The target was antibiotic biosynthesis monooxygenase from Caulobacteraceae, or possibly one domain of it.

Target sequence: MKVIVAGSVRVQPGSLERFLPHMREMLDASRAEEGCIVYSYAEDVADPGLIRVFEVWRDRGALTAHFQTEHMAKWRALWPEFGVSERSITAYDVADERVI

Starting minibinder sequence: SEKKRARDVEKFIKIIDKLRKVVIKDKKMSDKKKKKIFKEFKEVKKELRELKKKLGSKYFEVILFLLARRVLKAVKGQGDQYSDLQFEIVEIFL

Predicted starting complex, target first:
Amino acid sequence: MKVIVAGSVRVQPGSLERFLPHMREMLDASRAEEGCIVYSYAEDVADPGLIRVFEVWRDRGALTAHFQTEHMAKWRALWPEFGVSERSITAYDVADERVI
Amino acid sequence: SEKKRARDVEKFIKIIDKLRKVVIKDKKMSDKKKKKIFKEFKEVKKELRELKKKLGSKYFEVILFLLARRVLKAVKGQGDQYSDLQFEIVEIFL
Repeated sequence: MKVIVAGSVRVQPGSLERFLPHMREMLDASRAEEGCIVYSYAEDVADPGLIRVFEVWRDRGALTAHFQTEHMAKWRALWPEFGVSERSITAYDVADERVI
Repeated sequence: SEKKRARDVEKFIKIIDKLRKVVIKDKKMSDKKKKKIFKEFKEVKKELRELKKKLGSKYFEVILFLLARRVLKAVKGQGDQYSDLQFEIVEIFL
């Protein structure tokens, strides 16, 4: 059963440009994981520094494996430097889905 | 908030205790491997108690995350009886 991970985090004002290469590296590595269906970050156009997170995982096991990757550890270690805060993230088990 | 951080530490400690019970009952795991896992759980719980004294630290979430990875690594690749508790840990850090 697929898992959607969605929500937001805040990056310290003024740090986003320096953070972008690291964000791109994390996106590329995560998207290459076998169980990753969608992995995206988007800055909210009305709120600079607010990063919208949207991920889709094949199952809970894929998300658990993602948590244990080296690119995740490297990514999380950068958070204090870039002032990552105000995390509001939810996991949704997908009971049904349809293309509209 | 510092209240949420304190709750996350307590929730994580409770999950470790539940995992310990599963390890005790695991008949496929050698006693040597169980002892290694119990030592790791004891060390992580000690670090969690120290972290609870520093609820205002800007490094709180990173340290908590690294402790969670230690627990997940300790039980990695074990049977299905571990998977729900492993995901409960992941949920703390989503």

All structures and binding effects described here were computed, and none was measured.

The first variant carried E50K in the binder's second helix and E88D in its fourth. Neither glutamate had a stable contact with the target. Per the model, the pair probably did not alter affinity. Lys50 and Asp88 also stayed clear of the target, which may explain why even a charge reversal was tolerated. The starting design remained the baseline, the best design so far and the parent of the next variant.

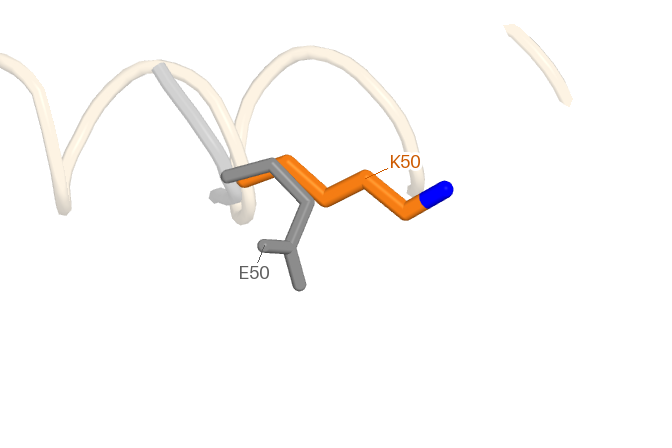
E50K, with no target residue near enough to draw; close-ups show the old side chain in gray, the new one in orange and target residues in blue. Here and below, any dashes link polar atoms that lie close in one sampled model; only those that persist from model to model count as bonds in the text.

The next variant combined K76Q, in a binder loop, with F87E in helix 4. Lys76 had grazed target Gln68, while Phe87 had rested against target Arg60 and Leu63. Carrying both replacements, the design was predicted to bind about as well as the baseline, and neither was kept. Gln76 remained marginal, and binder Arg69 lost contact with target Ala73. Glu87 held on to Arg60 but left Leu63, and binder Glu91 formed a salt bridge with Arg60 that may have offset the lost hydrophobic contact.

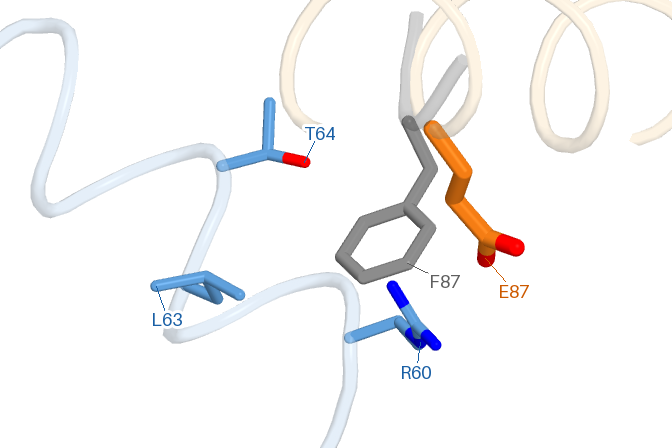
F87E with target Arg60, Leu63 and Thr64.

F87E was then paired with R69V in helix 3. Binder Arg69 had hydrogen-bonded to the backbone of target Phe67, Gln68 and Thr69, lain against Phe67, Gln68 and Ala73, and formed a salt bridge with Glu70. As modelled, the pair likely made the binder neither tighter nor looser than the baseline, which stood. Val69 only brushed Phe67 and Gln68, and binder Leu94 left target Val5. The bridge from binder Glu91 to target Arg60 appeared again and may have compensated, or the arginine's polar contacts may have been worth little in competition with water.

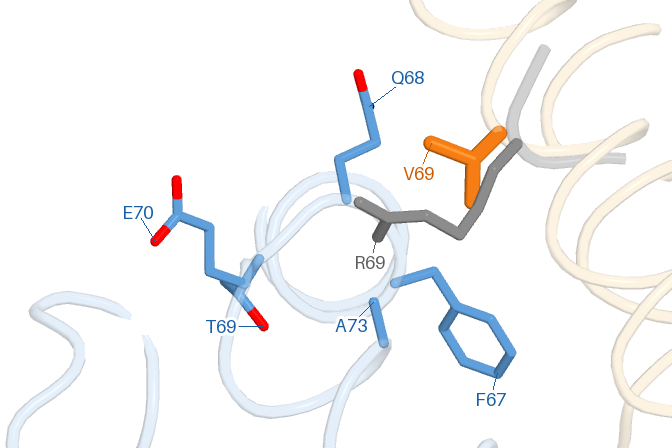
R69V with target Phe67, Gln68, Thr69, Glu70 and Ala73.

Y59R in helix 3 came with D84E in helix 4. Binder Tyr59 had leaned on target Pro80, and Asp84 had just reached target Arg60. The model suggested that affinity was probably unchanged, and the pair was set aside. Arg59 found no lasting partner, Glu84 stayed peripheral, and binder Leu94 lost target Leu63. The tyrosine's contact with the proline therefore seemed dispensable.

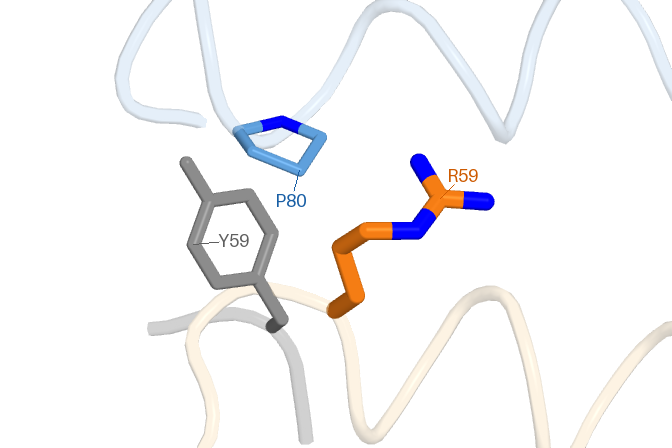
Y59R with target Pro80.

K76A, on its own, shortened the binder's loop lysine that had skimmed target Gln68. With this replacement, the design was expected to be no different a binder from the baseline, so it was not adopted. Ala76 still made glancing contact with Gln68, while binder Leu94 came away from target Leu63. The lysine's length and charge apparently contributed little.

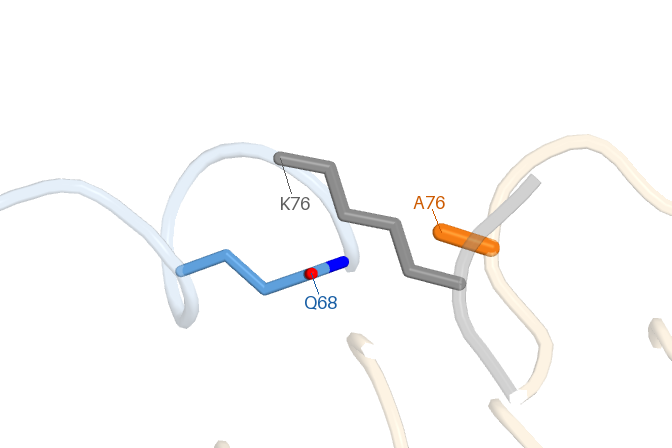
K76A with target Gln68.

Another variant joined K73N in helix 3 to V90M in helix 4. Binder Lys73 had scarcely met target Gln68, whereas Val90 had nestled among Leu63, Thr64 and Phe67 on a target helix. Together the replacements were predicted to make a looser binder than the baseline, and they were dropped. Asn73 and the backbone of binder Leu72 gained hydrogen bonds to Gln68. Met90 lost Thr64, and binder Leu94 traded target Leu63 for Ala91. The longer methionine may have fitted poorly, although neither replacement was tested alone.

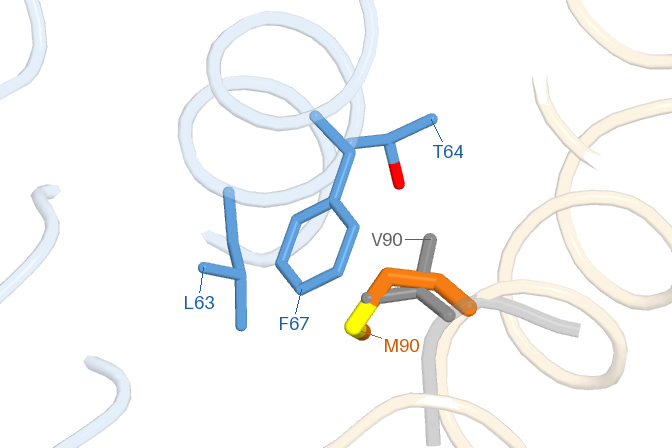
V90M with target Leu63, Thr64 and Phe67.

K58I replaced a binder loop lysine that had lightly touched target Pro80. By the model's estimate, it probably left affinity where it was, and the baseline stayed. Ile58 made the same faint contact, suggesting that the position was too peripheral for a hydrophobic side chain to bury much surface.

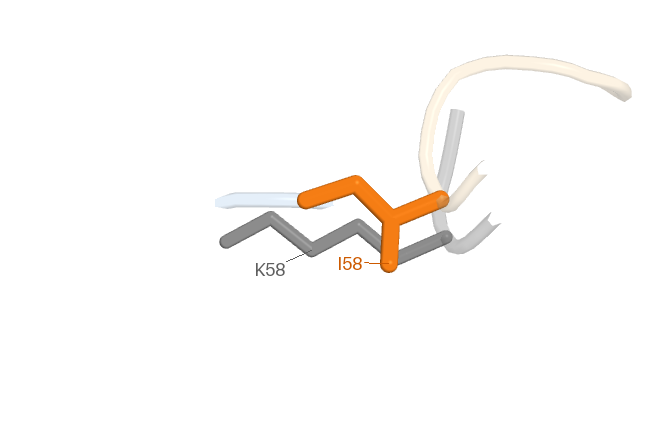
K58I, with no target residue close enough to be drawn.

F65I and R69I were made together in helix 3. Binder Phe65 had sat against target Phe67, Met72, Ala73 and Arg76, and Arg69 had made its polar contacts along target Phe67 to Glu70. Carrying both isoleucines, the design was computed to be a weaker binder than the baseline and was not kept. Ile65 lost Ala73, and Ile69 retained only light contacts. Binder Val62 also shifted from target Pro80 to Arg76. Losing the ring, the polar contacts or both could account for the result, though the earlier tolerance of R69V cast some suspicion on F65I.

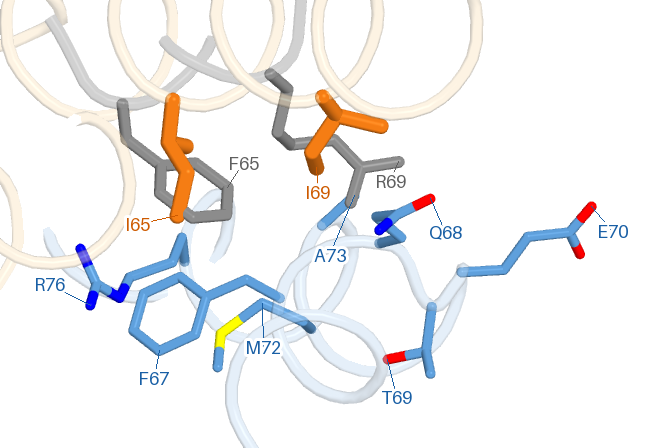
R69I and F65I with target Phe67, Gln68, Thr69, Glu70, Met72, Ala73 and Arg76.

F93L altered the end of helix 4, where binder Phe93 had pressed against target Phe67 and made backbone hydrogen bonds to target Arg76 and Arg87. It was predicted to make the binder far tighter, and this variant became the baseline. Leu93 kept the same partners, and neighbouring Leu94 lost target Leu63, so the contacts did not explain the gain. One possibility was that the smaller, more flexible leucine settled beside Phe67 with less strain than a rigid ring.

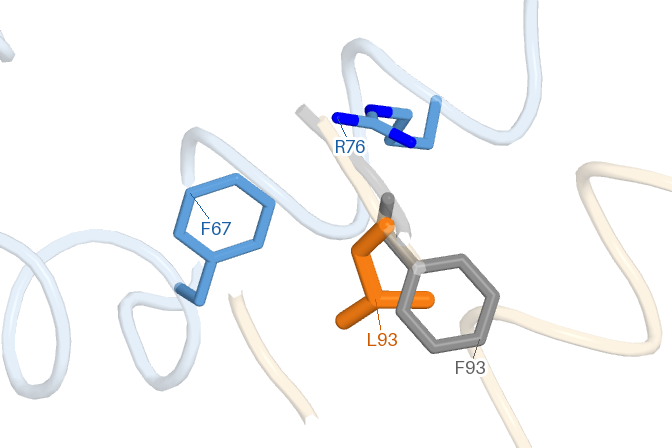
F93L with target Phe67 and Arg76.

With Leu93 in place, V90L enlarged the binder valine that lay among target Leu63, Thr64 and Phe67. Per the model, it probably lowered affinity sharply, and valine was retained. Leu90 touched the same residues, but binder Leu72 lost its contact with target Gln68. Taken with the variant containing V90M, this suggested a space sized for valine, where a longer side chain could disturb the seating of the helices.

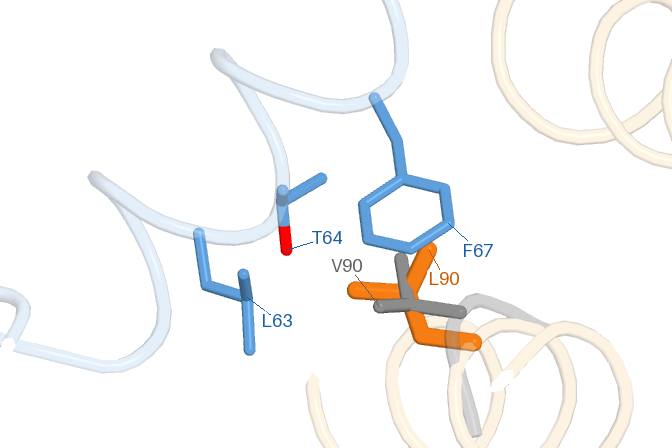
V90L with target Leu63, Thr64 and Phe67.

L93I exchanged binder Leu93, with its contact to target Phe67 and backbone bonds to Arg76 and Arg87, for its isomer. The resulting design was expected to bind about as well as the baseline, and leucine stayed. Ile93 kept Phe67 and Arg76 but lost the bond to Arg87, while binder Leu94 gained a backbone bond to target Arg76 and a contact with Ala91. A medium aliphatic side chain seemed to suit the site wherever it branched.

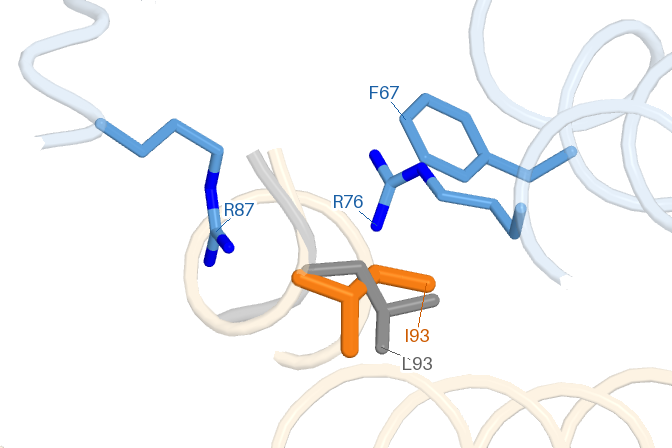
L93I with target Phe67, Arg76 and Arg87.

V62Y in helix 3 was combined with L93W. Binder Val62 had lain against target Ala77 and Pro80, and Leu93 against target Phe67. As modelled, the pair likely made the binder far looser than the baseline, and it was discarded. Tyr62 met target Arg76 and Ala77, while Trp93 spread over Phe67, Met72 and Arg76 and lost its backbone bond to Arg76. Binder Ala68, Arg69 and Leu72 gained contact with Phe67 as Leu94 lost it, and binder Lys58 left Pro80. The added bulk may have forced a poorer fit, consistent with the preference for leucine over phenylalanine at position 93, but the two effects could not be separated.

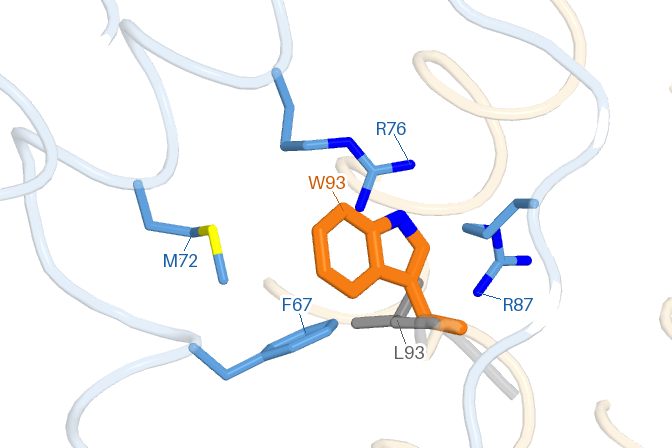
L93W with target Phe67, Met72, Arg76 and Arg87.

F65K was tried alongside Q86H in helix 4. Binder Phe65 had occupied the patch formed by target Phe67, Met72, Ala73 and Arg76, and Gln86 had only grazed target Thr64. According to the model, the pair probably cut affinity greatly, and the baseline stood. No reliable bound arrangement emerged, so the new contacts were unknown. Placing a charged lysine in a largely hydrophobic patch beside an arginine was a plausible cause, although His86 may have contributed.

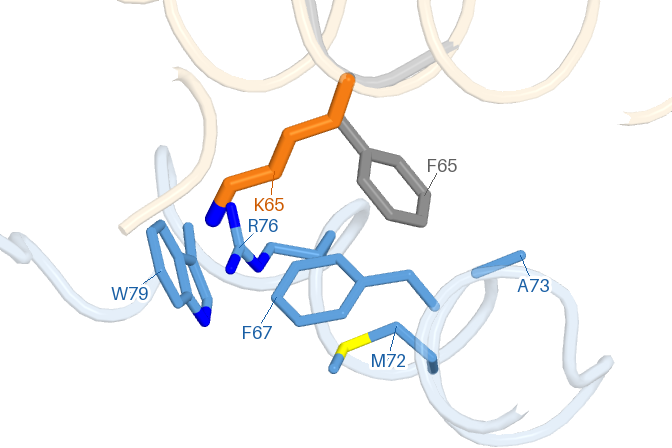
F65K, laid onto the baseline's pose, with target Phe67, Met72, Ala73, Arg76 and Trp79.

F87Q put an amide in place of the binder ring that had rested on target Arg60 and Leu63. Carrying it, the design was predicted to be a much weaker binder than the baseline and was not kept. Gln87 retained Arg60 but lost Leu63, and binder Arg69 lost its hydrogen bond to the backbone of target Phe67. The missing hydrophobic contact may have been responsible. The F87E variants had tolerated that loss, but they came from the earlier baseline and had gained a salt bridge to Arg60 that did not appear here.

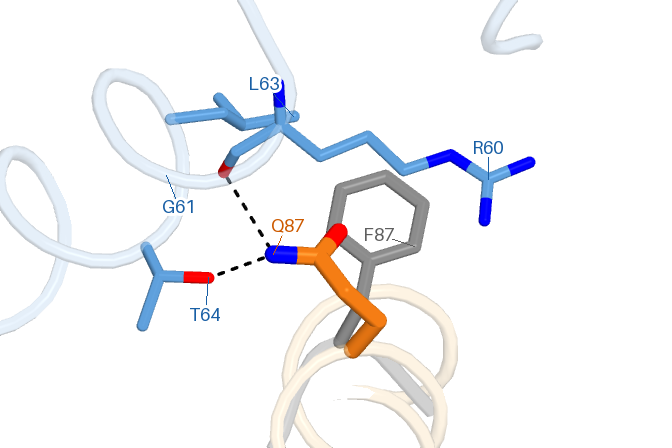
F87Q with target Arg60, Gly61, Leu63 and Thr64.

F87A cut the same binder ring, the partner of target Arg60 and Leu63, back to a methyl group. It was computed to loosen binding relative to the baseline, so phenylalanine stayed. Ala87 hardly reached target Arg60 and Thr64, again suggesting a cost for uncompensated loss of packing. The predicted penalty was smaller than with glutamine, perhaps because alanine brought no polar group that had to shed water.

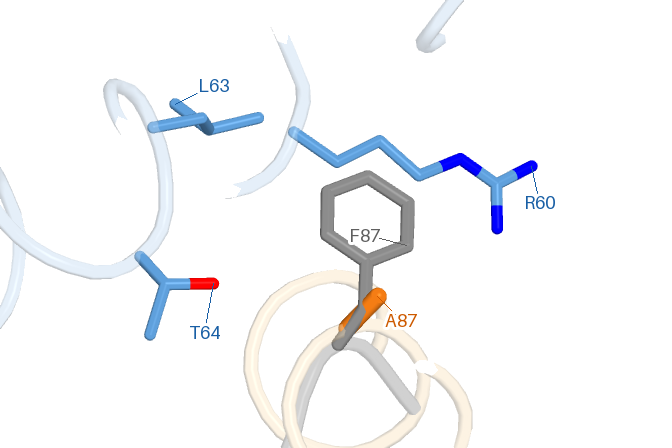
F87A with target Arg60, Leu63 and Thr64.

L94E changed the binder's C-terminal residue. In this baseline, Leu94 had touched target Phe67 and the strand residues Val5 and Ile89, with a backbone hydrogen bond to target Arg87. The model indicated a probable large fall in affinity, and the replacement was rejected. Glu94 lost Val5, kept the other contacts and added a salt bridge with Arg87. That bridge apparently could not repay the cost of bringing a carboxylate among hydrophobic side chains.

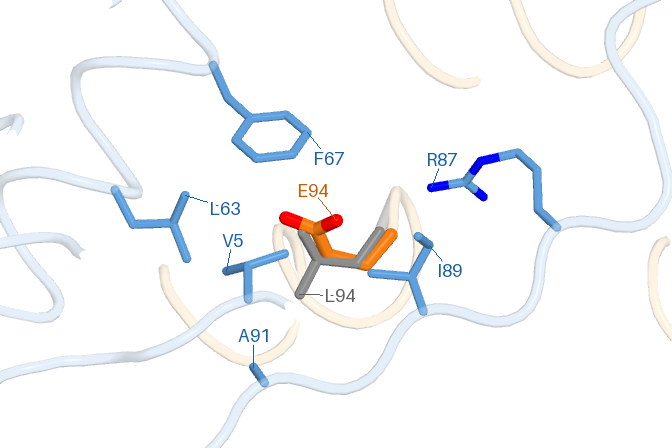
L94E with target Val5, Leu63, Phe67, Arg87, Ile89 and Ala91.

E61Y and R69T were both in helix 3. Binder Glu61 had brushed target Arg87, while Arg69 had lain along target Gln68 and bonded to the backbone of Phe67, Gln68 and Thr69. With the pair, the design was predicted to be a weaker binder than the baseline, which was retained. Tyr61 had no persistent contact, and Thr69 only skimmed Phe67. The lost hydrogen bonds may have mattered, but given the earlier tolerance of R69V, so may the removal of a negative charge near Arg87.

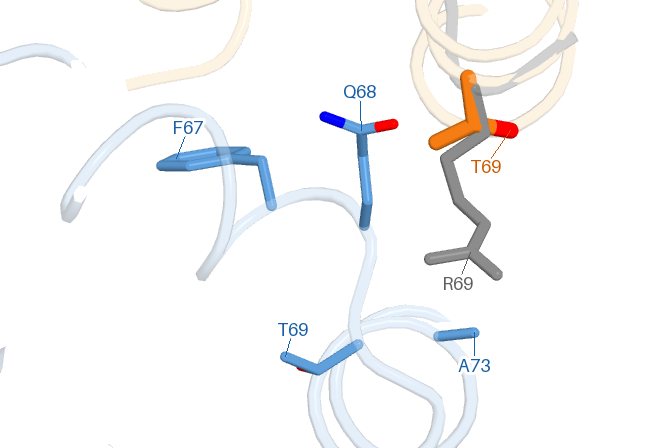
R69T with target Phe67, Gln68, Thr69 and Ala73.

F65D, made alone, replaced the binder ring that had contacted target Phe67, Met72, Ala73 and Arg76. It was expected to give a looser binder than the baseline and was not carried forward. Asp65 touched only Arg76, with which it formed a salt bridge. As at the C terminus, a new charge pair seemed a poor exchange for hydrophobic packing.

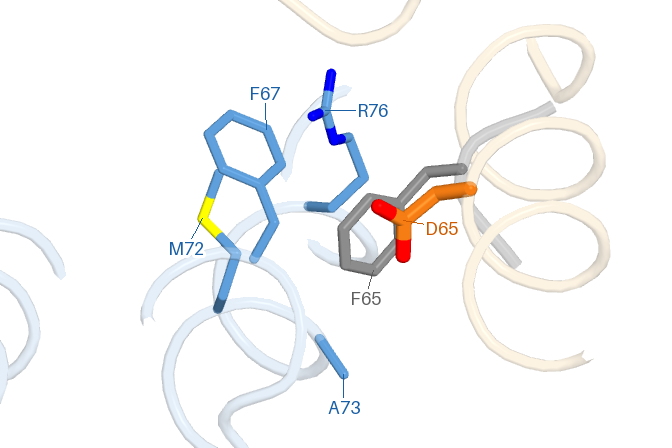
F65D with target Phe67, Met72, Ala73 and Arg76.

K73I and K76A replaced two binder lysines, in helix 3 and the loop after it, that had each made slight contact with target Gln68. Per the model, the pair probably boosted affinity, and both entered the baseline. Ile73 now lay against Gln68, while Ala76 remained marginal. Binder Gln86 gained packing with target Thr64, although binder Lys58 left target Pro80 and Arg69 lost its bond to the backbone of target Phe67. Since K76A alone had appeared neutral, isoleucine covering the nonpolar part of Gln68 was the likelier cause, but K73I was never tested separately.

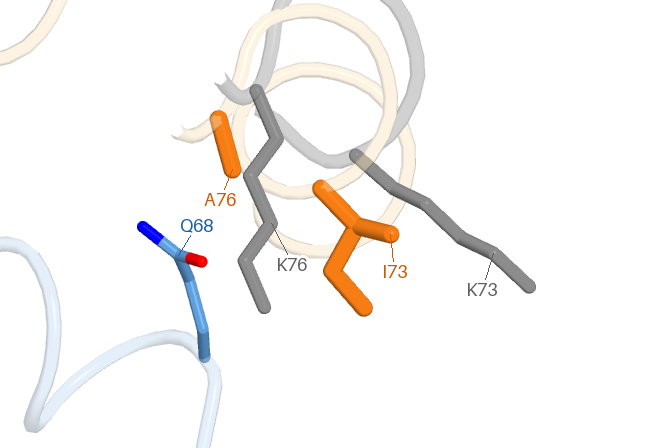
K73I and K76A with target Gln68.

The best design overall carried K73I, K76A and F93L, and was predicted to bind far more strongly than the starting design, with a confidently modelled interface.

Final sequence: SEKKRARDVEKFIKIIDKLRKVVIKDKKMSDKKKKKIFKEFKEVKKELRELKKKLGSKYFEVILFLLARRVLIAVAGQGDQYSDLQFEIVEILL

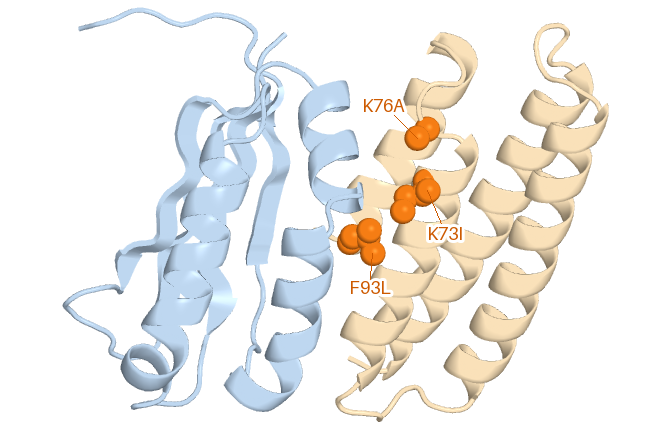
The whole final complex, with the target in pale blue, the binder in pale orange and the side chains changed by K73I, K76A and F93L as orange spheres.

The predictions favored a binder that surrounded target Phe67 with hydrophobic side chains of well-matched size, at binder positions 65, 90, 93 and 94. Position 65 did best with phenylalanine, which also reached target Met72, Ala73 and Arg76. Position 90 preferred a compact valine against target Leu63 and Thr64. Position 93 favored leucine or isoleucine over an aromatic ring, and position 94 favored leucine over glutamate beside target Ile89.

Around that core, the predictions favored binder Phe87 against target Arg60 and Leu63, and binder Ile73, accompanied by Ala76, against target Gln68. Binder Arg69, bonded to the target backbone at Gln68 and Thr69, and binder Glu61, which formed a salt bridge with target Arg87 in the final design, looked worth keeping, though neither contribution was isolated. Binder positions 50, 58, 59, 76, 84 and 88 tolerated the replacements tried.

The changes to avoid, as modelled, were extra bulk at binder position 90 or 93, a charged side chain at 65 or 94, and glutamine or alanine at 87. Variants that added hydrogen bonds or salt bridges still lost predicted affinity when they also disturbed the hydrophobic fit around target Phe67.